Q: The target is thioredoxin from Bacillus: MPVYRVTDMNFNESVFRGTTPVLVEFTAGWCKPCKELASIIEKISDDKKEEAEFYIADVDECYAIAAKYRITALPTVIVFKDGQQISKHEGLATREKLLELLGV

The starting minibinder is: QFNLNAPYAVSDGDADVIKMVDKDGAKDVVKEIKKKAKKEPKLEINVIKDANGNSRASVLATFEDKDGKELTYVMGKPLPTKEEAEEQEELFR

Predicted starting complex, target first:
């Protein structure tokens, strides 16, 4: 399952649509470390497509959402479930850490 | 450089309503908010950094409405430097 990009216009309807955990990576085109984390997330999304959903939020396209969640560092991962933020992680992370944040 | 087609995003503090406006539309939104606001809005610069020191800055406007609810608006797309964000902030004072 591909990791879709969200924008300020569709974030809420994308992220809060279902009941499975949703992982969002806050990223930017100017953020080289973000690409390393995105690659790890893409591999997890292939393995866990039935158990979680995965999105990328580019802060240059999703800047109102980035402000709402007080993003100050990239990359940042936020996990949502049932309409609520359940975890937040700043910086790079291992696959194991990301699975822990998702609870899967 | 600014996105000339939709340089300003406006979101209330609940983030369920996001509206893309141009510079004049952003000024109109600020005027409407000031009519509802209990005090003068707080303007601030939010900086987003990566681990390599690259960053972007955006202008945030925080309002407290008559019911005491805090509403935060992003006054335009993130800019490459804090100095550019400060210049944009002056447009809303």
């Amino acid at each position: 399952m591909p990791v879709y990009r969200v924008t300020d216009m569709n974030f809420n309807e994308s992220v809060f649509r279902g009941t499975t955990p949703v992982l969002v990576e806050f990223t930017a085109g100017w953020c080289k470390p973000c690409k390393e984390l995105a690659s790890i997330i893409e591999k997890i999304s292939d393995d866990k497509k039935e158990e979680a959903e995965f999105y990328i939020a580019d802060v240059d396209e999703c800047y109102a959402i980035a402000a709402k969640y007080r993003i100050t560092a990239l990359p940042t991962v936020i996990v949502f479930k049932d309409g609520q933020q359940i975890s937040k992680h700043e910086g790079l992370a291992t696959r194991e850490k990301l699975l822990e944040l998702l609870g899967v | 450089q600014f996105n000339l087609n939709a340089p300003y995003a406006v979101s209330d503090g609940d983030a369920d309503v996001i509206k893309m406006v141009d510079k004049d539309g952003a000024k109109d939104v600020v005027k409407e908010i000031k009519k509802k606001a209990k005090k003068e809005p707080k303007l601030e610069i939010n900086v987003i950094k990566d681990a390599n020191g690259n960053s972007r800055a955006s202008v945030l406007a925080t309002f407290e409405d008559k019911d005491g609810k805090e509403l935060t608006y992003v006054m335009g797309k993130p800019l490459p430097t804090k100095e550019e964000a400060e210049e944009q902030e002056e447009l809303f004072r």

A: Every structure and outcome here comes from a prediction model, and none from a binding measurement.

Q: What does the first step, Lys77→Pro in a binder loop, do?

A: Predicted binding is essentially unchanged. Proline rests against the target's Tyr63 as lysine does, so the contact survives without the charge. The parent sequence, the best design so far, keeps lysine.

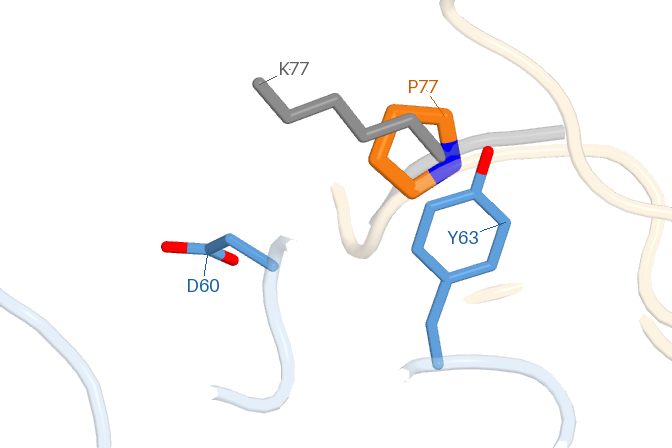
Lys77→Pro near target Asp60 and Tyr63, with the old side chain gray, the new one orange and target residues blue. Here and below, any dashes link polar atoms that lie close in one sampled model; the text follows the consensus of the predictions, so the two can differ.

Q: What about Asn46→Gln, in the binder's third strand?

A: The modelled interface is about as good as before. Asparagine grazes the target's Ile71 and Thr72, while the longer glutamine lies more fully against Thr72, to no evident benefit. Asn46 stays.

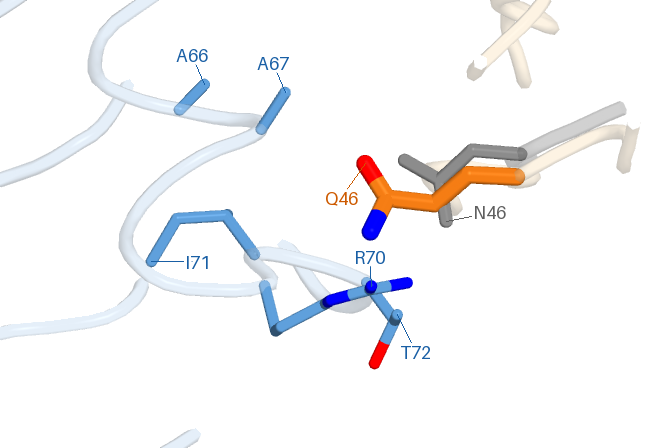
Asn46→Gln beside target Ala67, Ile71 and Thr72.

Q: And Lys49→Glu, further along that strand?

A: This is expected to help, and Glu49 enters the parent sequence. Both residues form backbone-to-backbone hydrogen bonds with the target's loop at Thr72 and Leu74, so the contacts don't explain the gain. The reversed charge may suit the surroundings better.

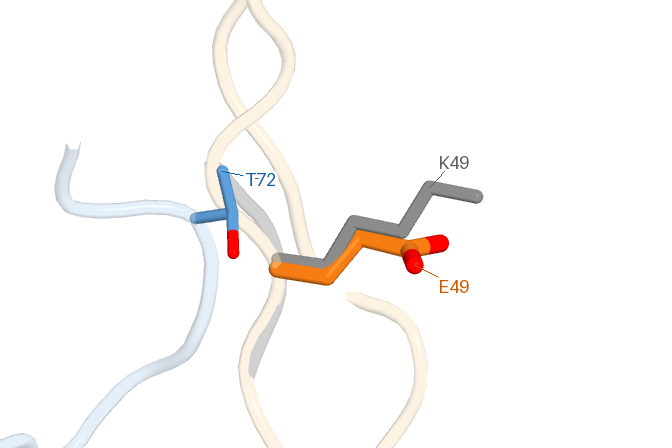
Lys49→Glu beside target Thr72.

Q: How do Ser11→Asn, Glu44→Lys and Thr72→Leu fare together?

A: Predicted binding is sharply reduced, and the model cannot place the binder reliably. In the parent sequence, Ser11 brushes the target's Ala64 and Lys68, the binder's Thr72 brushes Ala67 and Arg70, and Glu44 has no lasting contact. No single mutation can be blamed, and all are discarded.

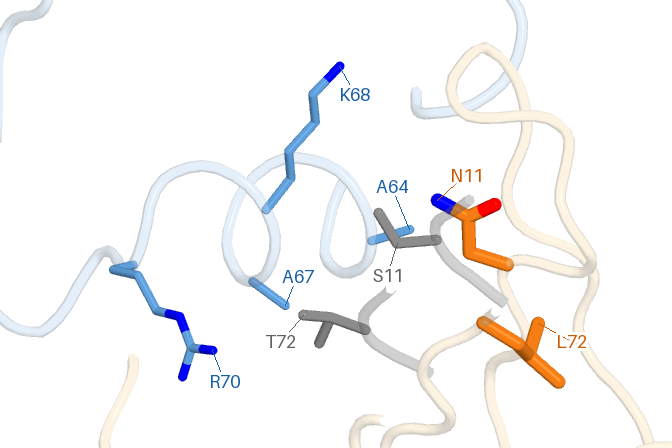
Ser11→Asn and Thr72→Leu, overlaid on the parent's pose, near target Ala64, Ala67, Lys68 and Arg70.

Q: What comes of Ala15→Gly and Asn52→Ser in loops, with Gly76→Pro in the sixth strand?

A: The modelled interface improves, and all three are kept. Their own contacts are faint: position 15 shifts from the target's Asp8 to Lys68, position 52 eases off Pro33 and skims Lys32, and position 76 still grazes Tyr63.

Nearby, the binder's Val17 gains contact with Asp8, and its Met75 settles against Tyr63 and Ala67. Its Val74 leaves Tyr63, and its Asn46 loses a hydrogen bond to the Ile71 backbone. The repacking may be what helps, but no mutation can be credited alone.

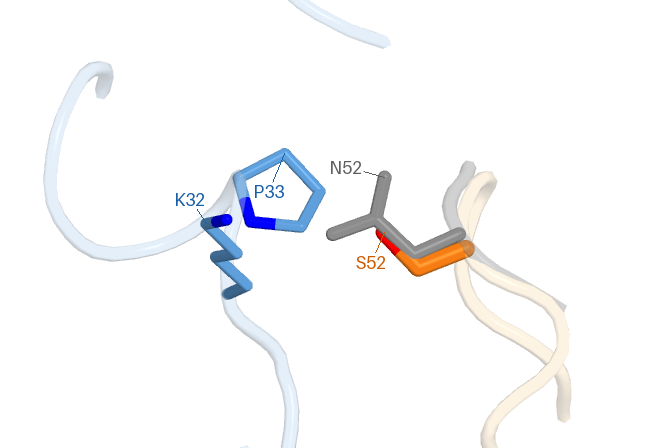
Asn52→Ser beside target Lys32 and Pro33.

Q: Next come Ala9→Gly in the first strand, and Ile48→Met and Glu49→Asp in the third. What happens?

A: This variant is predicted to bind far worse and is dropped. Ala9 sits against the target's Tyr63, which glycine hardly reaches. Ile48 contacts Val59, Thr72 and Leu74, whereas methionine keeps only Val59. Asp49 retains the backbone bonds, and the binder's Glu44 gains a salt bridge to Arg70. Lost nonpolar packing is a plausible cause, though the mutations' effects cannot be separated.

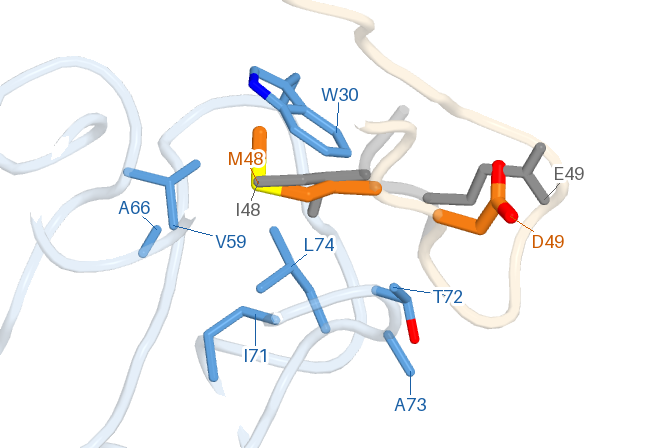
Ile48→Met and Glu49→Asp near target Val59, Thr72 and Leu74.

Q: What does Lys77→Pro do in the current parent sequence?

A: Now it is expected to hurt badly, so lysine stays. Here Lys77 lies against both Asp60 and Tyr63 of the target. Proline holds neither, and the binder's Ala9 loses Tyr63 too. Lysine's extra contact, or the stiffness of a proline following Pro76, may explain why a once harmless mutation becomes costly.

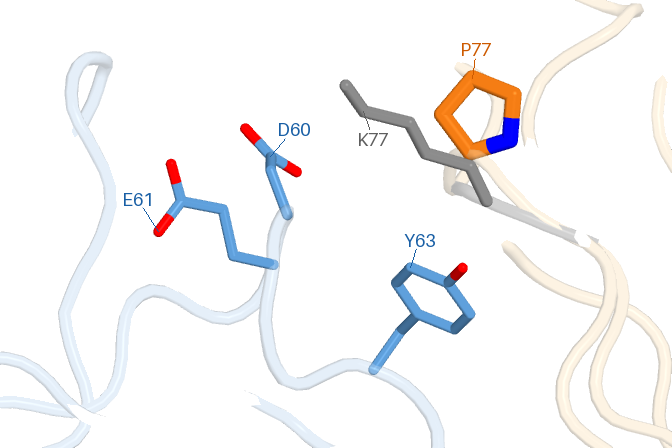
Lys77→Pro near target Asp60, Glu61 and Tyr63.

Q: How about Ala9→Met on its own?

A: The modelled interface deteriorates severely, leaving no trustworthy binding arrangement. Alanine's methyl group fits against the target's Tyr63, and there is probably no room for a long side chain. Ala9 is retained.

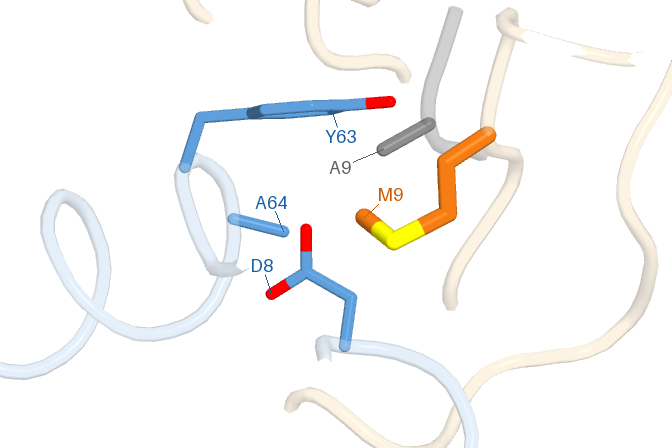
Ala9→Met near target Asp8, Tyr63 and Ala64.

Q: And Ala6→Ile, in a binder loop?

A: Predicted binding hardly moves. Alanine only skims the target's Tyr63, and isoleucine makes no consistent contact, so this position seems peripheral. The parent sequence stands.

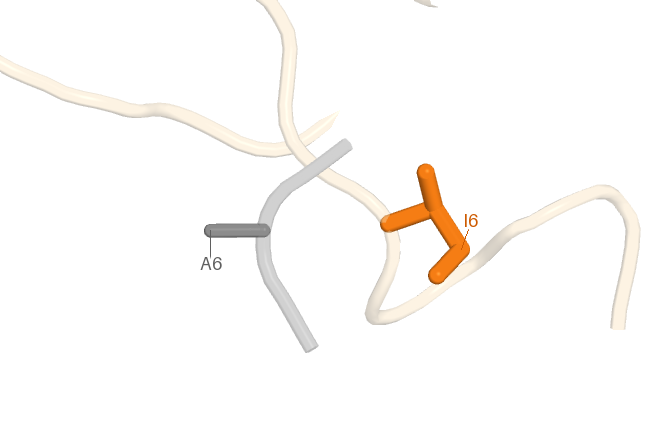
Ala6→Ile, with no target residue close enough to draw.

Q: What follows from the loop mutations Gly15→Arg, Val17→Gly and Lys77→Arg?

A: Together they are expected to hurt greatly, and the binder's placement becomes uncertain. Beforehand, Gly15 grazes the target's Lys68, Val17 rests on Asp8, and Lys77 meets Asp60 and Tyr63. Arginine near Lys68 could be repelled, and glycine gives up valine's packing, but neither idea is tested alone. None is kept.

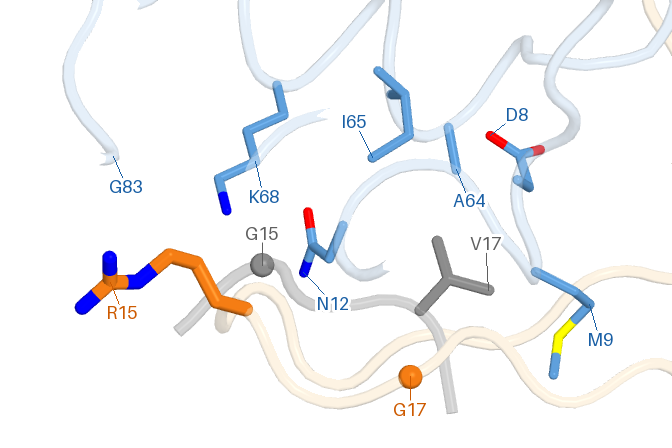
Gly15→Arg and Val17→Gly, overlaid on the parent's pose, near target Asp8, Asn12 and Lys68.

Q: What does Asn46→Leu do?

A: Predicted binding is improved, and Leu46 joins the parent sequence. Asparagine by now only brushes Ala67 on a target helix. Leucine packs against it, and the binder's Glu44 forms a salt bridge with Arg70. A nonpolar side chain probably suits alanine's methyl group, which fits the earlier lack of gain from polar glutamine.

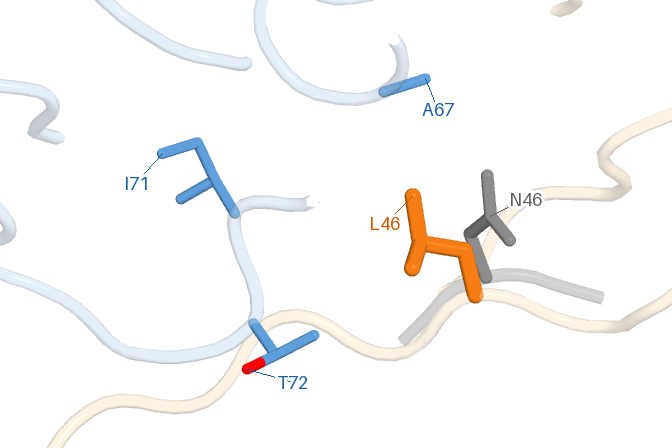
Asn46→Leu near target Ala67, Ile71 and Thr72.

Q: And Glu49→Leu?

A: The design is predicted to bind much worse, so glutamate remains. The backbone bonds to the target's Thr72 and Leu74 persist. However, the binder's Asp50 loses its hydrogen bond to the Lys32 backbone while gaining contact with Trp30, and its Lys77 leaves Asp60. The side chain at 49 may influence how its neighbours sit.

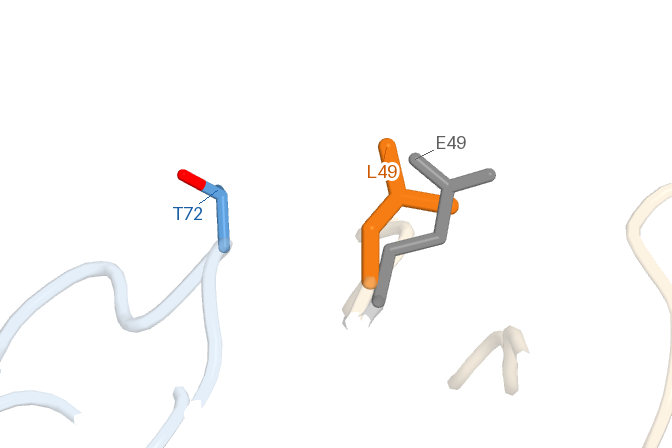
Glu49→Leu beside target Thr72.

Q: What about Arg56→Glu, in the fourth strand?

A: The modelled interface deteriorates markedly, and the mutation is dropped. Arginine lies against the target's Trp30. Glutamate keeps that contact and adds a hydrogen bond to it, but brings negative charge close to Asp60, which the binder's Lys77 no longer touches. Repulsion may outweigh both that bond and new contacts from the binder's Val17 to Met9 and its Asp50 to Trp30.

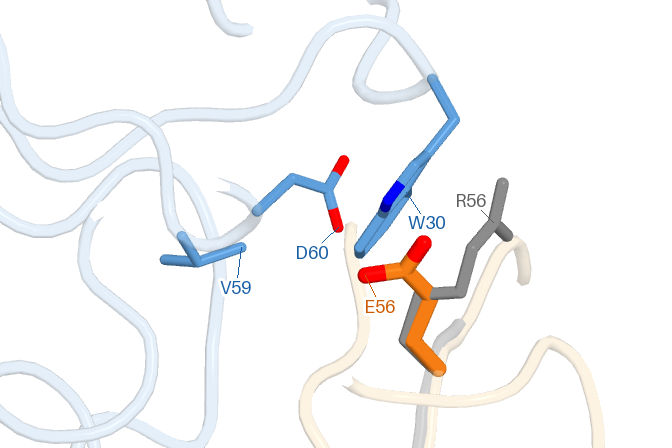
Arg56→Glu near target Trp30, Val59 and Asp60.

Q: How does Arg56→Val compare with the parent sequence?

A: Predicted binding is greatly reduced, with no dependable placement of the binder. Valine is uncharged, so repulsion cannot be the whole story at this position. Arginine probably offers both the length to cover the target's Trp30 ring and a charge that suits Asp60. It stays.

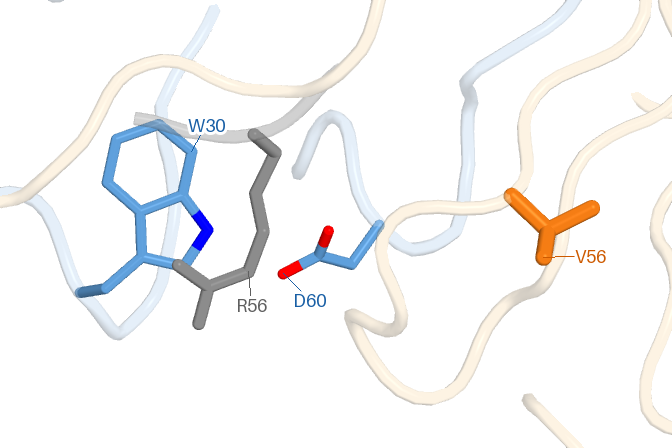
Arg56→Val, overlaid on the parent's pose, near target Trp30 and Asp60.

Q: And Leu60→Ile, in the same strand?

A: It is expected to hurt considerably and is not kept. Leucine lightly touches the target's Ala67 and Arg70, while isoleucine presses more closely on Ala67. The binder's Met75 then loses Tyr63 and Ala67, although its Val74 gains Tyr63 and Ala64 and its Val17 gains Met9. Branching nearer the backbone may dislodge the methionine.

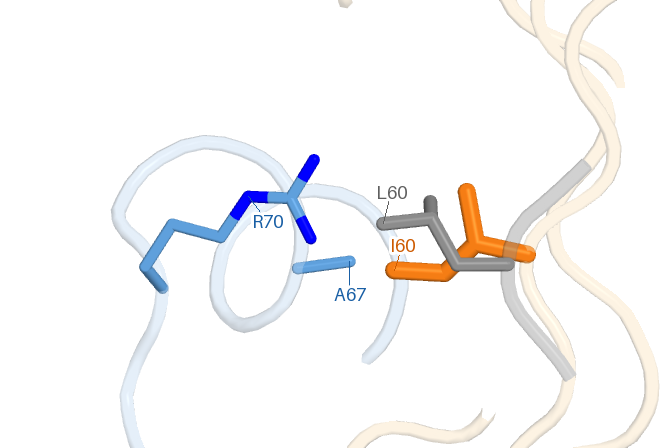
Leu60→Ile near target Ala67 and Arg70.

Q: What happens with Glu49→Arg?

A: This variant is predicted to bind far worse, and Glu49 stays. The backbone bonds at 49 hold, but the binder's Asp50 again loses its bond to the target's Lys32. Tyr63 loses a hydrogen bond from the binder's Pro7 backbone and contact with Met75. New contacts from the binder's Val74 and Pro76 to Tyr63, and its Leu60 to Ala67, apparently don't compensate. Since lysine, leucine and arginine all trail glutamate, negative charge may matter here.

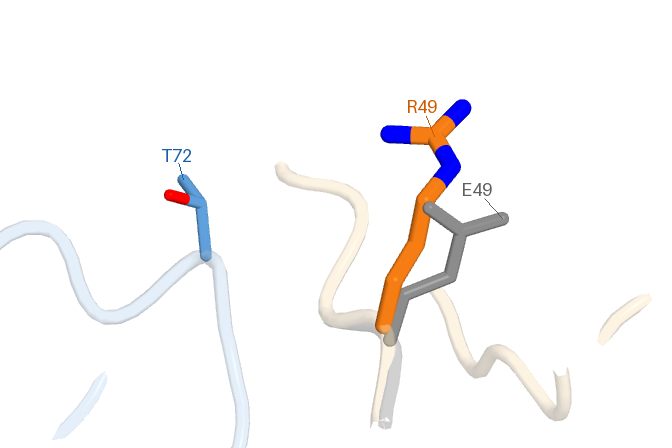
Glu49→Arg beside target Thr72.

Q: Which design is best overall?

A: The one carrying Ala15→Gly, Asn46→Leu, Lys49→Glu, Asn52→Ser and Gly76→Pro. It is predicted to bind far better than the starting design, and its interface is modelled with confidence.

Its sequence is: QFNLNAPYAVSDGDGDVIKMVDKDGAKDVVKEIKKKAKKEPKLEILVIEDASGNSRASVLATFEDKDGKELTYVMPKPLPTKEEAEEQEELFR

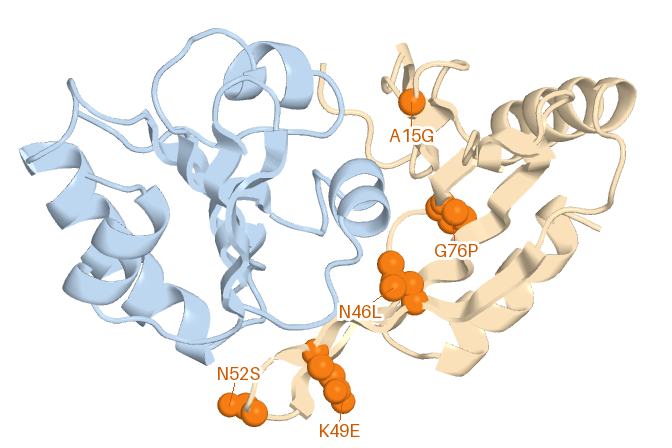
The final complex, with the target pale blue, the binder pale orange and the mutated side chains as orange spheres.

Q: What does this target want from a binder?

A: The predictions favor a strand that hydrogen-bonds to the backbone of the target's Thr72 and Leu74. Glutamate does best at that binder position, 49, beside a branched, nonpolar Ile48 against Val59, Ile71 and Leu74. Around the target's Trp30 to Pro33, the binder's Asp50 and Asn54 supply hydrogen bonds to the backbone, and a long, positive Arg56 covers the tryptophan.

On the target helix bearing Tyr63 and Ala67, they favor close, mostly nonpolar packing: a small Ala9, with Met20, Met75 and Pro78, at the tyrosine, and Leu46 at the alanine. At the edges, the binder's Lys77 meets Asp60 and its Glu44 pairs with Arg70.

The changes to avoid in the binder are bulk at 9, leucine or a positive charge at 49, a short or acidic residue at 56, isoleucine at 60, and proline at 77 following Pro76. An added contact is not enough in these models, since several variants gain one and still fare much worse.